# An antibody Fv against a TipAS antibiotic-recognition domain

The starting design was an antibody Fv set against a TipAS antibiotic-recognition domain-containing protein from Calidithermus. Every structure and binding effect described here was computed, not measured.

Target sequence: MKPLDELFREAGEAHHRAFAHAGGDDPQWPRWYAEYLHPRLQAYARRPLGREELAEWLARMGREVQGPGWPAQYARRFSEEYGRE

Starting design: VH: EVQLQESGPSLVKPSQTLSLTCSVTGDSVTKRAFSWIRKFPGNKLEYMGYISSPSGTYYHPSLKSRISITRDTSKNQYYLQLNSVTTEDTATYYCARGIYEYWGQGTSVTVSS VL: DIVLTQSPATLSVTPGDSVSLSCRASQSVSKYLHWYQQKSHESPRLLIKYATESLSGIPSRFSGSGSGTDFTLSINSVETEDFGMYFCQQTKDGPFTFGGGTKLEIK

Structure prediction before any mutation:
Amino acid sequence: MKPLDELFREAGEAHHRAFAHAGGDDPQWPRWYAEYLHPRLQAYARRPLGREELAEWLARMGREVQGPGWPAQYARRFSEEYGRE
Amino acid sequence: EVQLQESGPSLVKPSQTLSLTCSVTGDSVTKRAFSWIRKFPGNKLEYMGYISSPSGTYYHPSLKSRISITRDTSKNQYYLQLNSVTTEDTATYYCARGIYEYWGQGTSVTVSS
Amino acid sequence: DIVLTQSPATLSVTPGDSVSLSCRASQSVSKYLHWYQQKSHESPRLLIKYATESLSGIPSRFSGSGSGTDFTLSINSVETEDFGMYFCQQTKDGPFTFGGGTKLEIK
Repeated sequence: MKPLDELFREAGEAHHRAFAHAGGDDPQWPRWYAEYLHPRLQAYARRPLGREELAEWLARMGREVQGPGWPAQYARRFSEEYGRE
Repeated sequence: EVQLQESGPSLVKPSQTLSLTCSVTGDSVTKRAFSWIRKFPGNKLEYMGYISSPSGTYYHPSLKSRISITRDTSKNQYYLQLNSVTTEDTATYYCARGIYEYWGQGTSVTVSS
Repeated sequence: DIVLTQSPATLSVTPGDSVSLSCRASQSVSKYLHWYQQKSHESPRLLIKYATESLSGIPSRFSGSGSGTDFTLSINSVETEDFGMYFCQQTKDGPFTFGGGTKLEIK
């Protein structure tokens, strides 16, 4: 199972490929990330996660976390809130 | 309505760091993506890079070693830092949202001894 | 880098004329081509995105056409407020590039 911060980084790279043509702009980015991550995050969570819950969590992370270290910070926060341990 | 406004020094010495601020009103820097573009003397436009949500960045390859775009969501601002400037960095600098639907007024920067 | 060549460099017209501005890409940019207007001492203003898409607040006399490598911005019945510079930009591949511009001026 890959490190969770790597998974968030991959989501960012996929988003870049999809939205570069718009200067990276996607007003619905939490929903887009949630669609990408939903099938990929279930093994890391102690319970099944819905797409809407994940999108709302991502929107909150966008308000609370800043900077290029965001994948590691998202990974840490996801593990704290939803992790198996 | 969305408004963007650049601020920062108008004169920077060679080898120093150029630091510019874009203040955003009418929109959230956490929800959208924002770009820096510059216009050289002679009317040549250059796209410098963007910052997207959550904090993905893209930089022009020729600038990648000395550019940084960051943001501060508490102030609803984002920033350009360009290190090791030369006279060739003299330009008008613009901040813009997305595929550049909204532009700031532009700020003129001269790099000179 | 994808080079965008705009022609003509300068276009002199009388208000009321209809004009076409050309942008040609060195390789296909599909529909990822955008048009901007920049008047003296003003910031650029997006007129058309994705080759043909109109924006709210842009007069209907502006329209875009083309795909791939050949693109046109048309201005039907030029008004005095339309004089200034026009730029195309591609966002198909990085680095994103602009054309050199067409100056629209009064005859």

Residues are numbered sequentially along each chain, without an antibody numbering scheme, and binder residues are marked VH or VL.

The Fv straddled the target loop running from Ala20 to Pro27. VL Tyr32, Tyr50 and Thr91 gathered around target His21, while VH Ile99 met Ala22 backbone to backbone. In CDR-H1, VH Ala33 lay against target Gly24 and Asp25, and VH Arg32 formed a salt bridge with that aspartate. CDR-H2 reached the neighbouring helices, with VH Tyr50 and Tyr58 against target His16 and VH Pro54 among target Trp29, Tyr33, Trp70 and Tyr74.

## 1. VH Gly56Asp

With VH Gly56Asp, predicted affinity was essentially unchanged. The glycine, in CDR-H2, had only grazed target Trp70, and the aspartate rested more fully against it. Meanwhile, framework residue VH Thr73 lost its backbone hydrogen bond to target Gln66. A carboxylate is an indifferent partner for an indole face, which may be why the added contact brought nothing. The substitution was not kept.

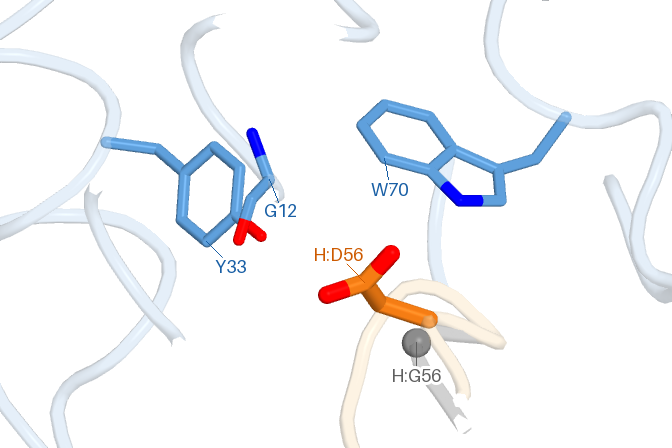
VH Gly56Asp with target Gly12, Tyr33 and Trp70, showing the old side chain in gray, the new one in orange and target residues in blue. Only one of the repeated predictions is pictured each time, with dashes for its possible hydrogen bonds; the text goes by what most predictions agree on, which may be fewer bonds.

## 2. VH Ala33Leu

The VH Ala33Leu variant was expected to be a far weaker binder. Alanine had fitted against target Gly24 and Asp25 and hydrogen-bonded to the latter through its backbone. With leucine, the complex could not be modelled reliably, so no new contacts could be described. The target loop probably passed too close to admit anything much larger than a methyl group, and alanine stayed.

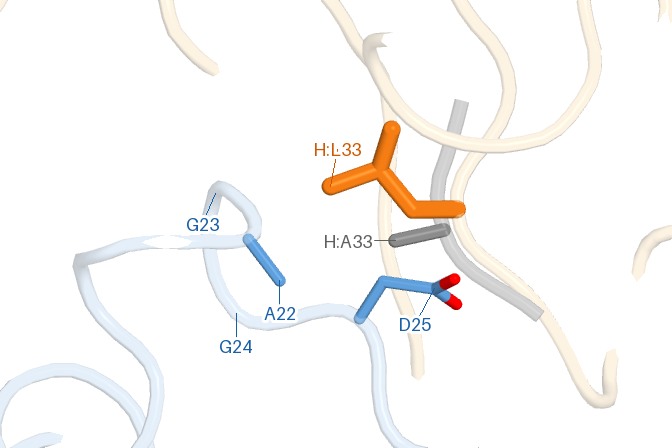
VH Ala33Leu with target Ala22, Gly23, Gly24 and Asp25.

## 3. VH Ala33Asn + VL Thr91Leu

Combining VH Ala33Asn + VL Thr91Leu lowered predicted affinity sharply. VH Asn33 retained the alanine's contacts and added hydrogen bonds to the backbone of target Gly23 and Gly24. In CDR-L3, VL Leu91 touched target His21 and Gly23, but the threonine's side-chain hydrogen bond to the His21 backbone gave way to one between the two backbones. VL Tyr50 also lost its hydrogen bond to His21.

Crowding at VH 33 or removal of the VL 91 hydroxyl could each have outweighed the new bonds. Their effects could not be separated, and both substitutions were dropped.

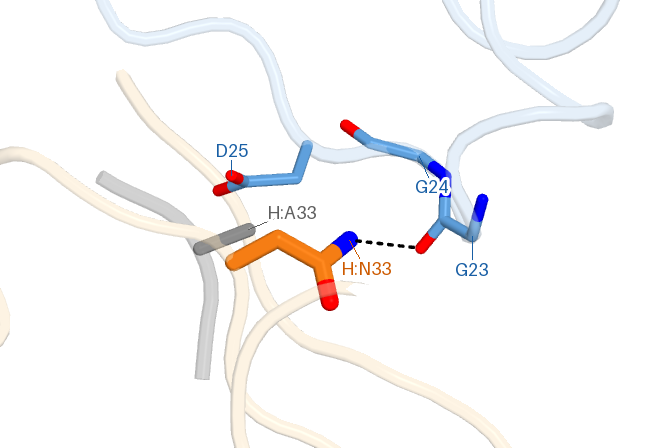
VH Ala33Asn with target Gly23, Gly24 and Asp25.

## 4. VH Tyr50Trp

VH Tyr50Trp left predicted affinity about where it had been. Tryptophan covered the same target residues, His16, Gly23 and Gly24, without the tyrosine's hydrogen bond to His16. Contacts also disappeared between VH Tyr58 and target His16, and between VL Phe96 and target Ala20. The broader ring may have made up for these losses, suggesting that aromatic surface mattered more here than the hydroxyl. Tyrosine was retained.

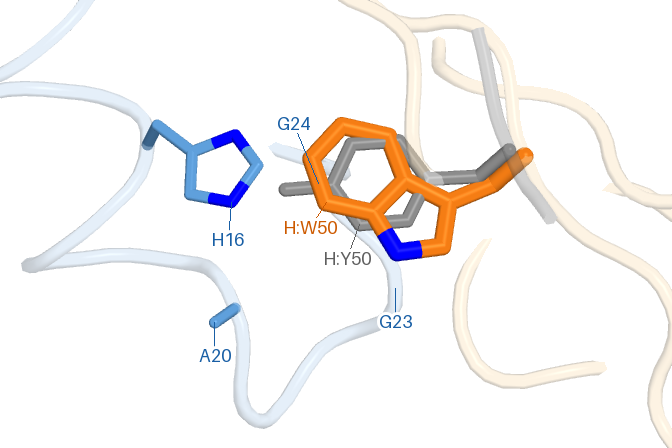
VH Tyr50Trp with target His16, Ala20, Gly23 and Gly24.

## 5. VL Tyr32Lys + Tyr50Gln

VL Tyr32Lys + Tyr50Gln was expected to be a weaker binder than the best design so far. The two tyrosines, from CDR-L1 and CDR-L2, had flanked target His21. VL Lys32 still lay against the histidine, but VL Gln50 scarcely reached it and made no hydrogen bond. Flexible polar chains probably supported the imidazole less well than flat, rigid rings, and the pair was set aside.

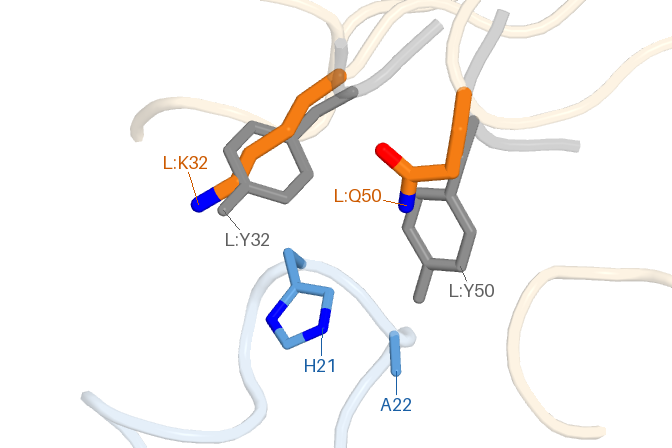
VL Tyr32Lys + Tyr50Gln with target His21 and Ala22.

## 6. VL Tyr32Gln + Tyr50Gln

Predicted affinity was also lower for VL Tyr32Gln + Tyr50Gln. Neither glutamine made more than glancing contact with target His21. Since this variant added no charge, the lysine's charge was unlikely to be the whole explanation for the previous result. Both variants removed the two rings, leaving open which mattered more. The tyrosines remained.

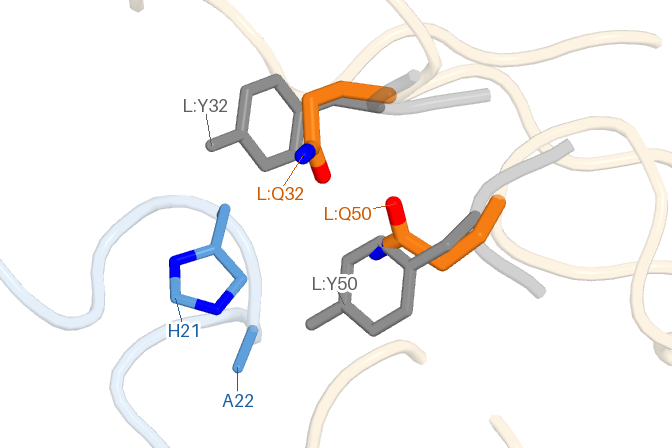
VL Tyr32Gln + Tyr50Gln with target His21 and Ala22.

## 7. VL Phe96Leu

VL Phe96Leu made no appreciable difference to predicted affinity. Phenylalanine had reached from CDR-L3 to target Ala20, which the shorter leucine only brushed. Farther away, VH Thr30 lost its backbone hydrogen bond to target Trp29. The small hydrophobic contact with Ala20 apparently contributed little, but with no gain the substitution was not adopted.

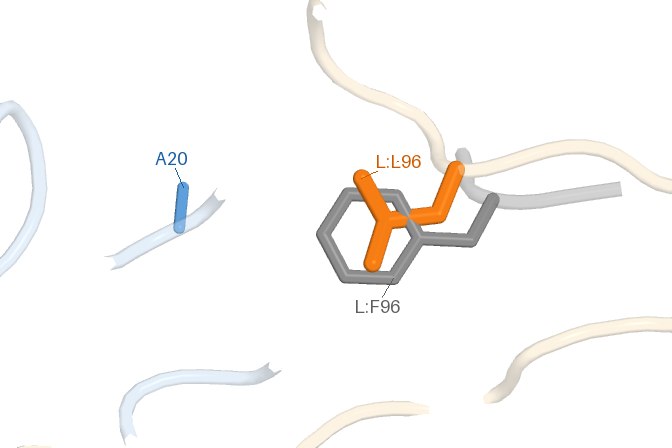
VL Phe96Leu with target Ala20.

## 8. VH Ile99Leu + Tyr100Ser

The VH Ile99Leu + Tyr100Ser variant was expected to be a stronger binder, and it became the best design so far. In CDR-H3, VH Leu99 preserved both the isoleucine's contact with target Ala22 and their backbone-to-backbone hydrogen bond. VH Tyr100 had just skimmed target Gly23, and serine made no lasting contact with the target.

These contacts did not explain the gain. Moving the branch point at VH 99 or shedding an underused ring at VH 100 might have let the loop settle more easily, but neither was tested alone.

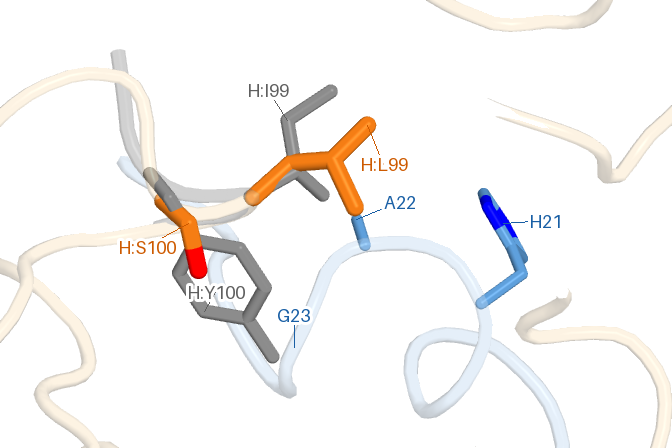
VH Ile99Leu + Tyr100Ser with target His21, Ala22 and Gly23.

## 9. VH Arg32Lys

On this new background, VH Arg32Lys gave lower predicted affinity. Arginine had lain along target Asp25 and Pro27 and formed a salt bridge with the aspartate. Lysine kept the positive charge but only faint contact with Asp25, and VH Leu99 lost its backbone hydrogen bond to target Ala22. Charge alone seemed insufficient, perhaps because the flat guanidinium group could both donate hydrogen bonds and cover the loop. Arginine stayed.

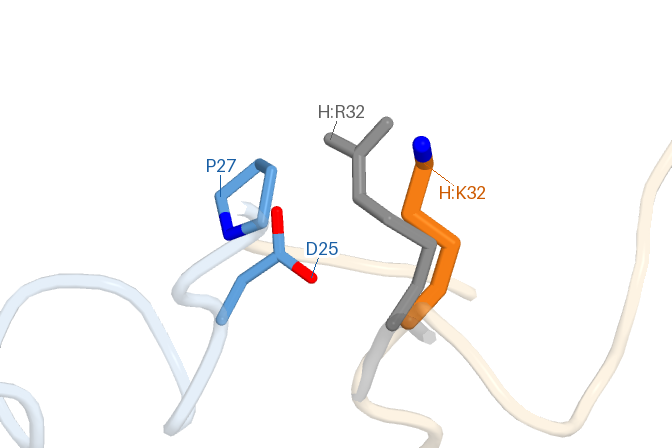
VH Arg32Lys with target Asp25 and Pro27.

## 10. VH Arg32His + Ser53Leu

For VH Arg32His + Ser53Leu, predicted affinity roughly matched that of the best design so far. VH His32 replaced the salt bridge with a hydrogen bond to target Asp25 and maintained contact with Asp25 and Pro27. VH Leu53, like serine, rested against target Trp29, and its backbone gained a hydrogen bond to target Tyr33.

This fitted the idea that a planar hydrogen-bond donor suited VH 32, although a gain from one substitution could have hidden a loss from the other. Neither was carried forward.

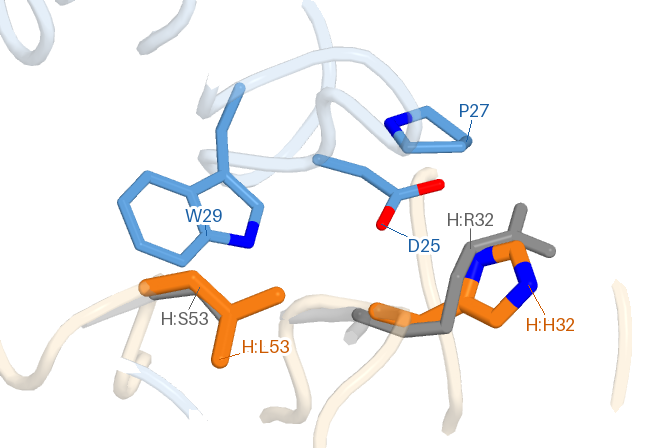
VH Arg32His + Ser53Leu with target Asp25, Pro27 and Trp29.

## 11. VH Leu99Ile + VL Thr91Glu

VH Leu99Ile + VL Thr91Glu was expected to be a much weaker binder. The restored VH Ile99 touched target Ala22 but lacked the backbone hydrogen bond. VL Glu91 bonded to target His21 only through its own backbone, losing the threonine's side-chain bond and close fit. VL Tyr50 lost both its contact and its hydrogen bond with His21.

Isoleucine had been tolerated in the starting design, so suspicion fell on the glutamate, whose longer, charged side chain may have disrupted the histidine's surroundings. The paired changes left this unproven, and both were discarded.

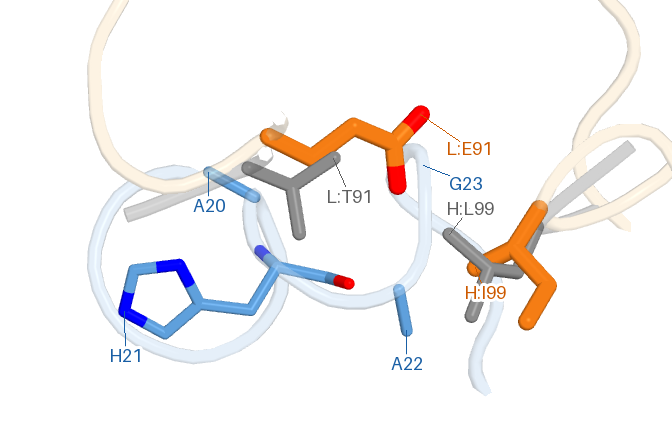
VH Leu99Ile + VL Thr91Glu with target Ala20, His21, Ala22 and Gly23.

## 12. VH Ser53Gly

With VH Ser53Gly, predicted affinity was higher, and the substitution joined the best design so far. Serine had sat against target Trp29, whereas glycine only lightly met Trp29 and Gly62. Neighbouring VH Ser52 also lost contact with target Gly24.

The thinner contacts could not account for the improvement. Simple relief of crowding was doubtful, since leucine had been accommodated here in variant 10. Glycine's wider range of backbone angles may instead have eased the CDR-H2 turn just before VH Pro54.

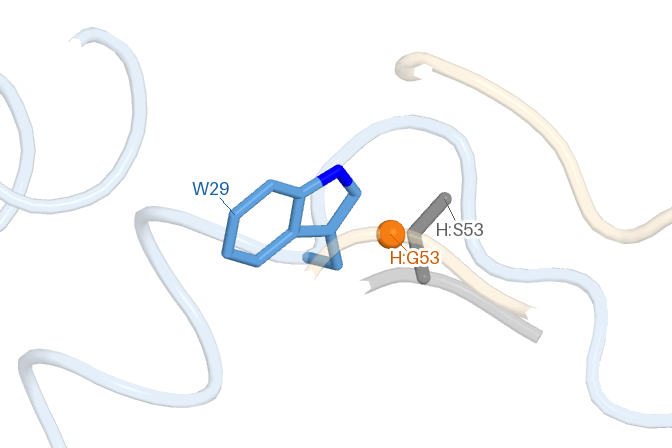
VH Ser53Gly with target Trp29.

## 13. VL Tyr32Trp

The VL Tyr32Trp variant was expected to bind about as well as the best design so far. Tryptophan took over the tyrosine's place against target His21, while VL Tyr50 lost its hydrogen bond to that histidine and VH Thr73 eased away from target Gln66. Either aromatic ring seemed adequate, and the larger one offered no reason to replace tyrosine.

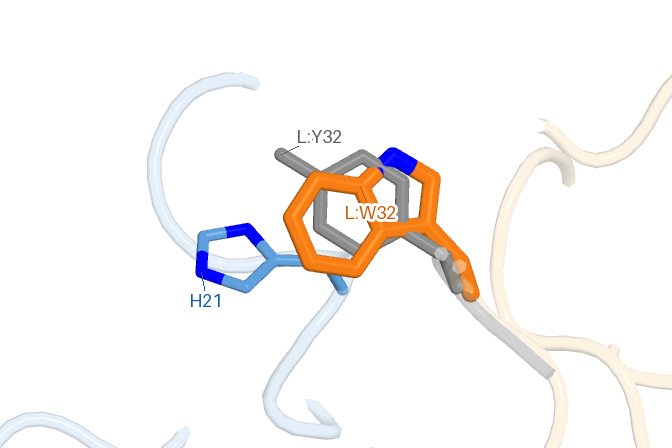
VL Tyr32Trp with target His21.

## 14. VH Pro54His

Predicted affinity held steady with VH Pro54His. Proline had nestled among target Trp29, Tyr33, Trp70 and Tyr74. Histidine stayed against the first three and hydrogen-bonded to Tyr33, while its backbone bonded to Tyr74. VH Ser55 and Arg71 gained hydrogen bonds to the backbones of target Gly67 and Val65, respectively.

The extra bonds may merely have repaid the cost of burying a polar ring and giving up proline's rigidity. Proline was kept.

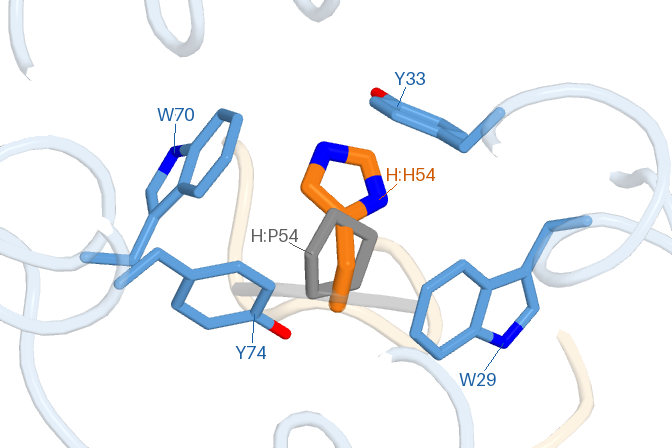
VH Pro54His with target Trp29, Tyr33, Trp70 and Tyr74.

## 15. VL Gly94Phe

VL Gly94Phe raised predicted affinity and was carried forward. The CDR-L3 glycine had made no persistent contact with the target, but phenylalanine reached target His16, already met by VH Tyr50 and Tyr58. VH Tyr58 gained a hydrogen bond to the backbone of target Gly12, and VL Phe96 gained contact with target Gly23.

In exchange, VH Tyr50 lost contact with target Gly23, VH Ser55 lost contact with target Trp70, and VL Tyr50 lost its hydrogen bond to the target His21 side chain. Enclosing His16 with another ring plausibly outweighed these losses.

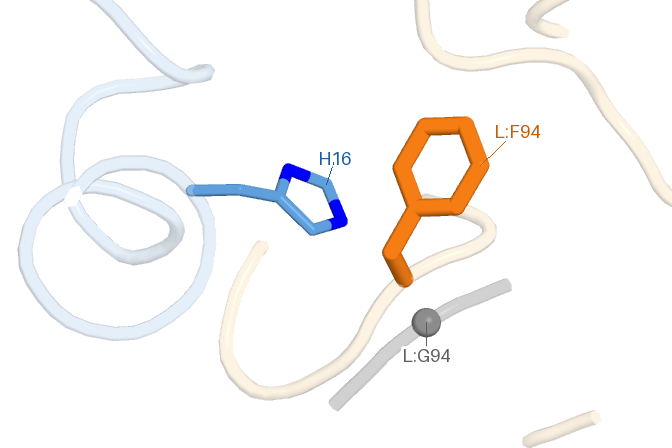
VL Gly94Phe with target His16.

## The resulting design and what the target favors

The best design overall carried VH Ser53Gly + Ile99Leu + Tyr100Ser and VL Gly94Phe. It was expected to be a far stronger binder than the starting design, and its interface was modelled with confidence.

Final design: VH: EVQLQESGPSLVKPSQTLSLTCSVTGDSVTKRAFSWIRKFPGNKLEYMGYISGPSGTYYHPSLKSRISITRDTSKNQYYLQLNSVTTEDTATYYCARGLSEYWGQGTSVTVSS VL: DIVLTQSPATLSVTPGDSVSLSCRASQSVSKYLHWYQQKSHESPRLLIKYATESLSGIPSRFSGSGSGTDFTLSINSVETEDFGMYFCQQTKDFPFTFGGGTKLEIK

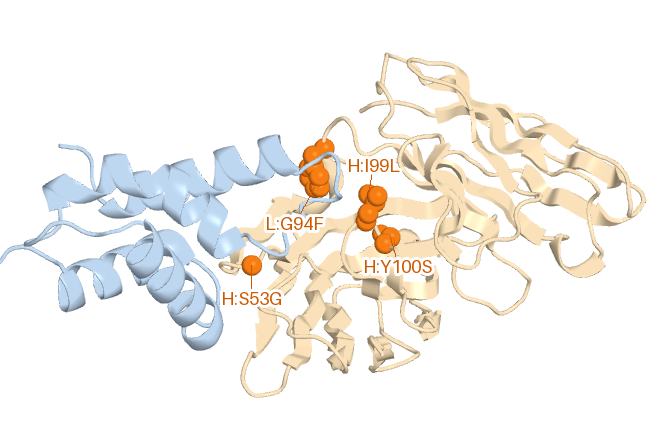
The whole final complex, with the target in pale blue, the binder in pale orange and side chains that differ from the start as orange spheres.

The predictions favored aromatic rings around both target histidines: VH Tyr50, VH Tyr58 and VL Phe94 at His16, and VL Tyr32 and Tyr50 at His21. Small, polar VL Thr91 completed the His21 site by bonding to the target backbone. Along the rest of that loop, they favored a small residue at VH 33 and a planar hydrogen-bond donor at VH 32, with arginine the best-supported partner for target Asp25. In CDR-H2, glycine was preferred at VH 53, beside a proline or histidine ring at VH 54 for the target's aromatic cluster. In CDR-H3, VH Leu99 and Ser100 were favored as a pair.

The changes to avoid, on these predictions, were bulk at VH 33, lysine at VH 32 and replacement of both tyrosines at target His21 by flexible polar chains. Leucine and glutamate at VL 91 were also suspect, though each was tried only alongside another substitution. Extra hydrogen bonds were no guarantee of higher predicted affinity, which appeared to depend more on a close, unstrained fit to the target loop and on cover for its two histidines.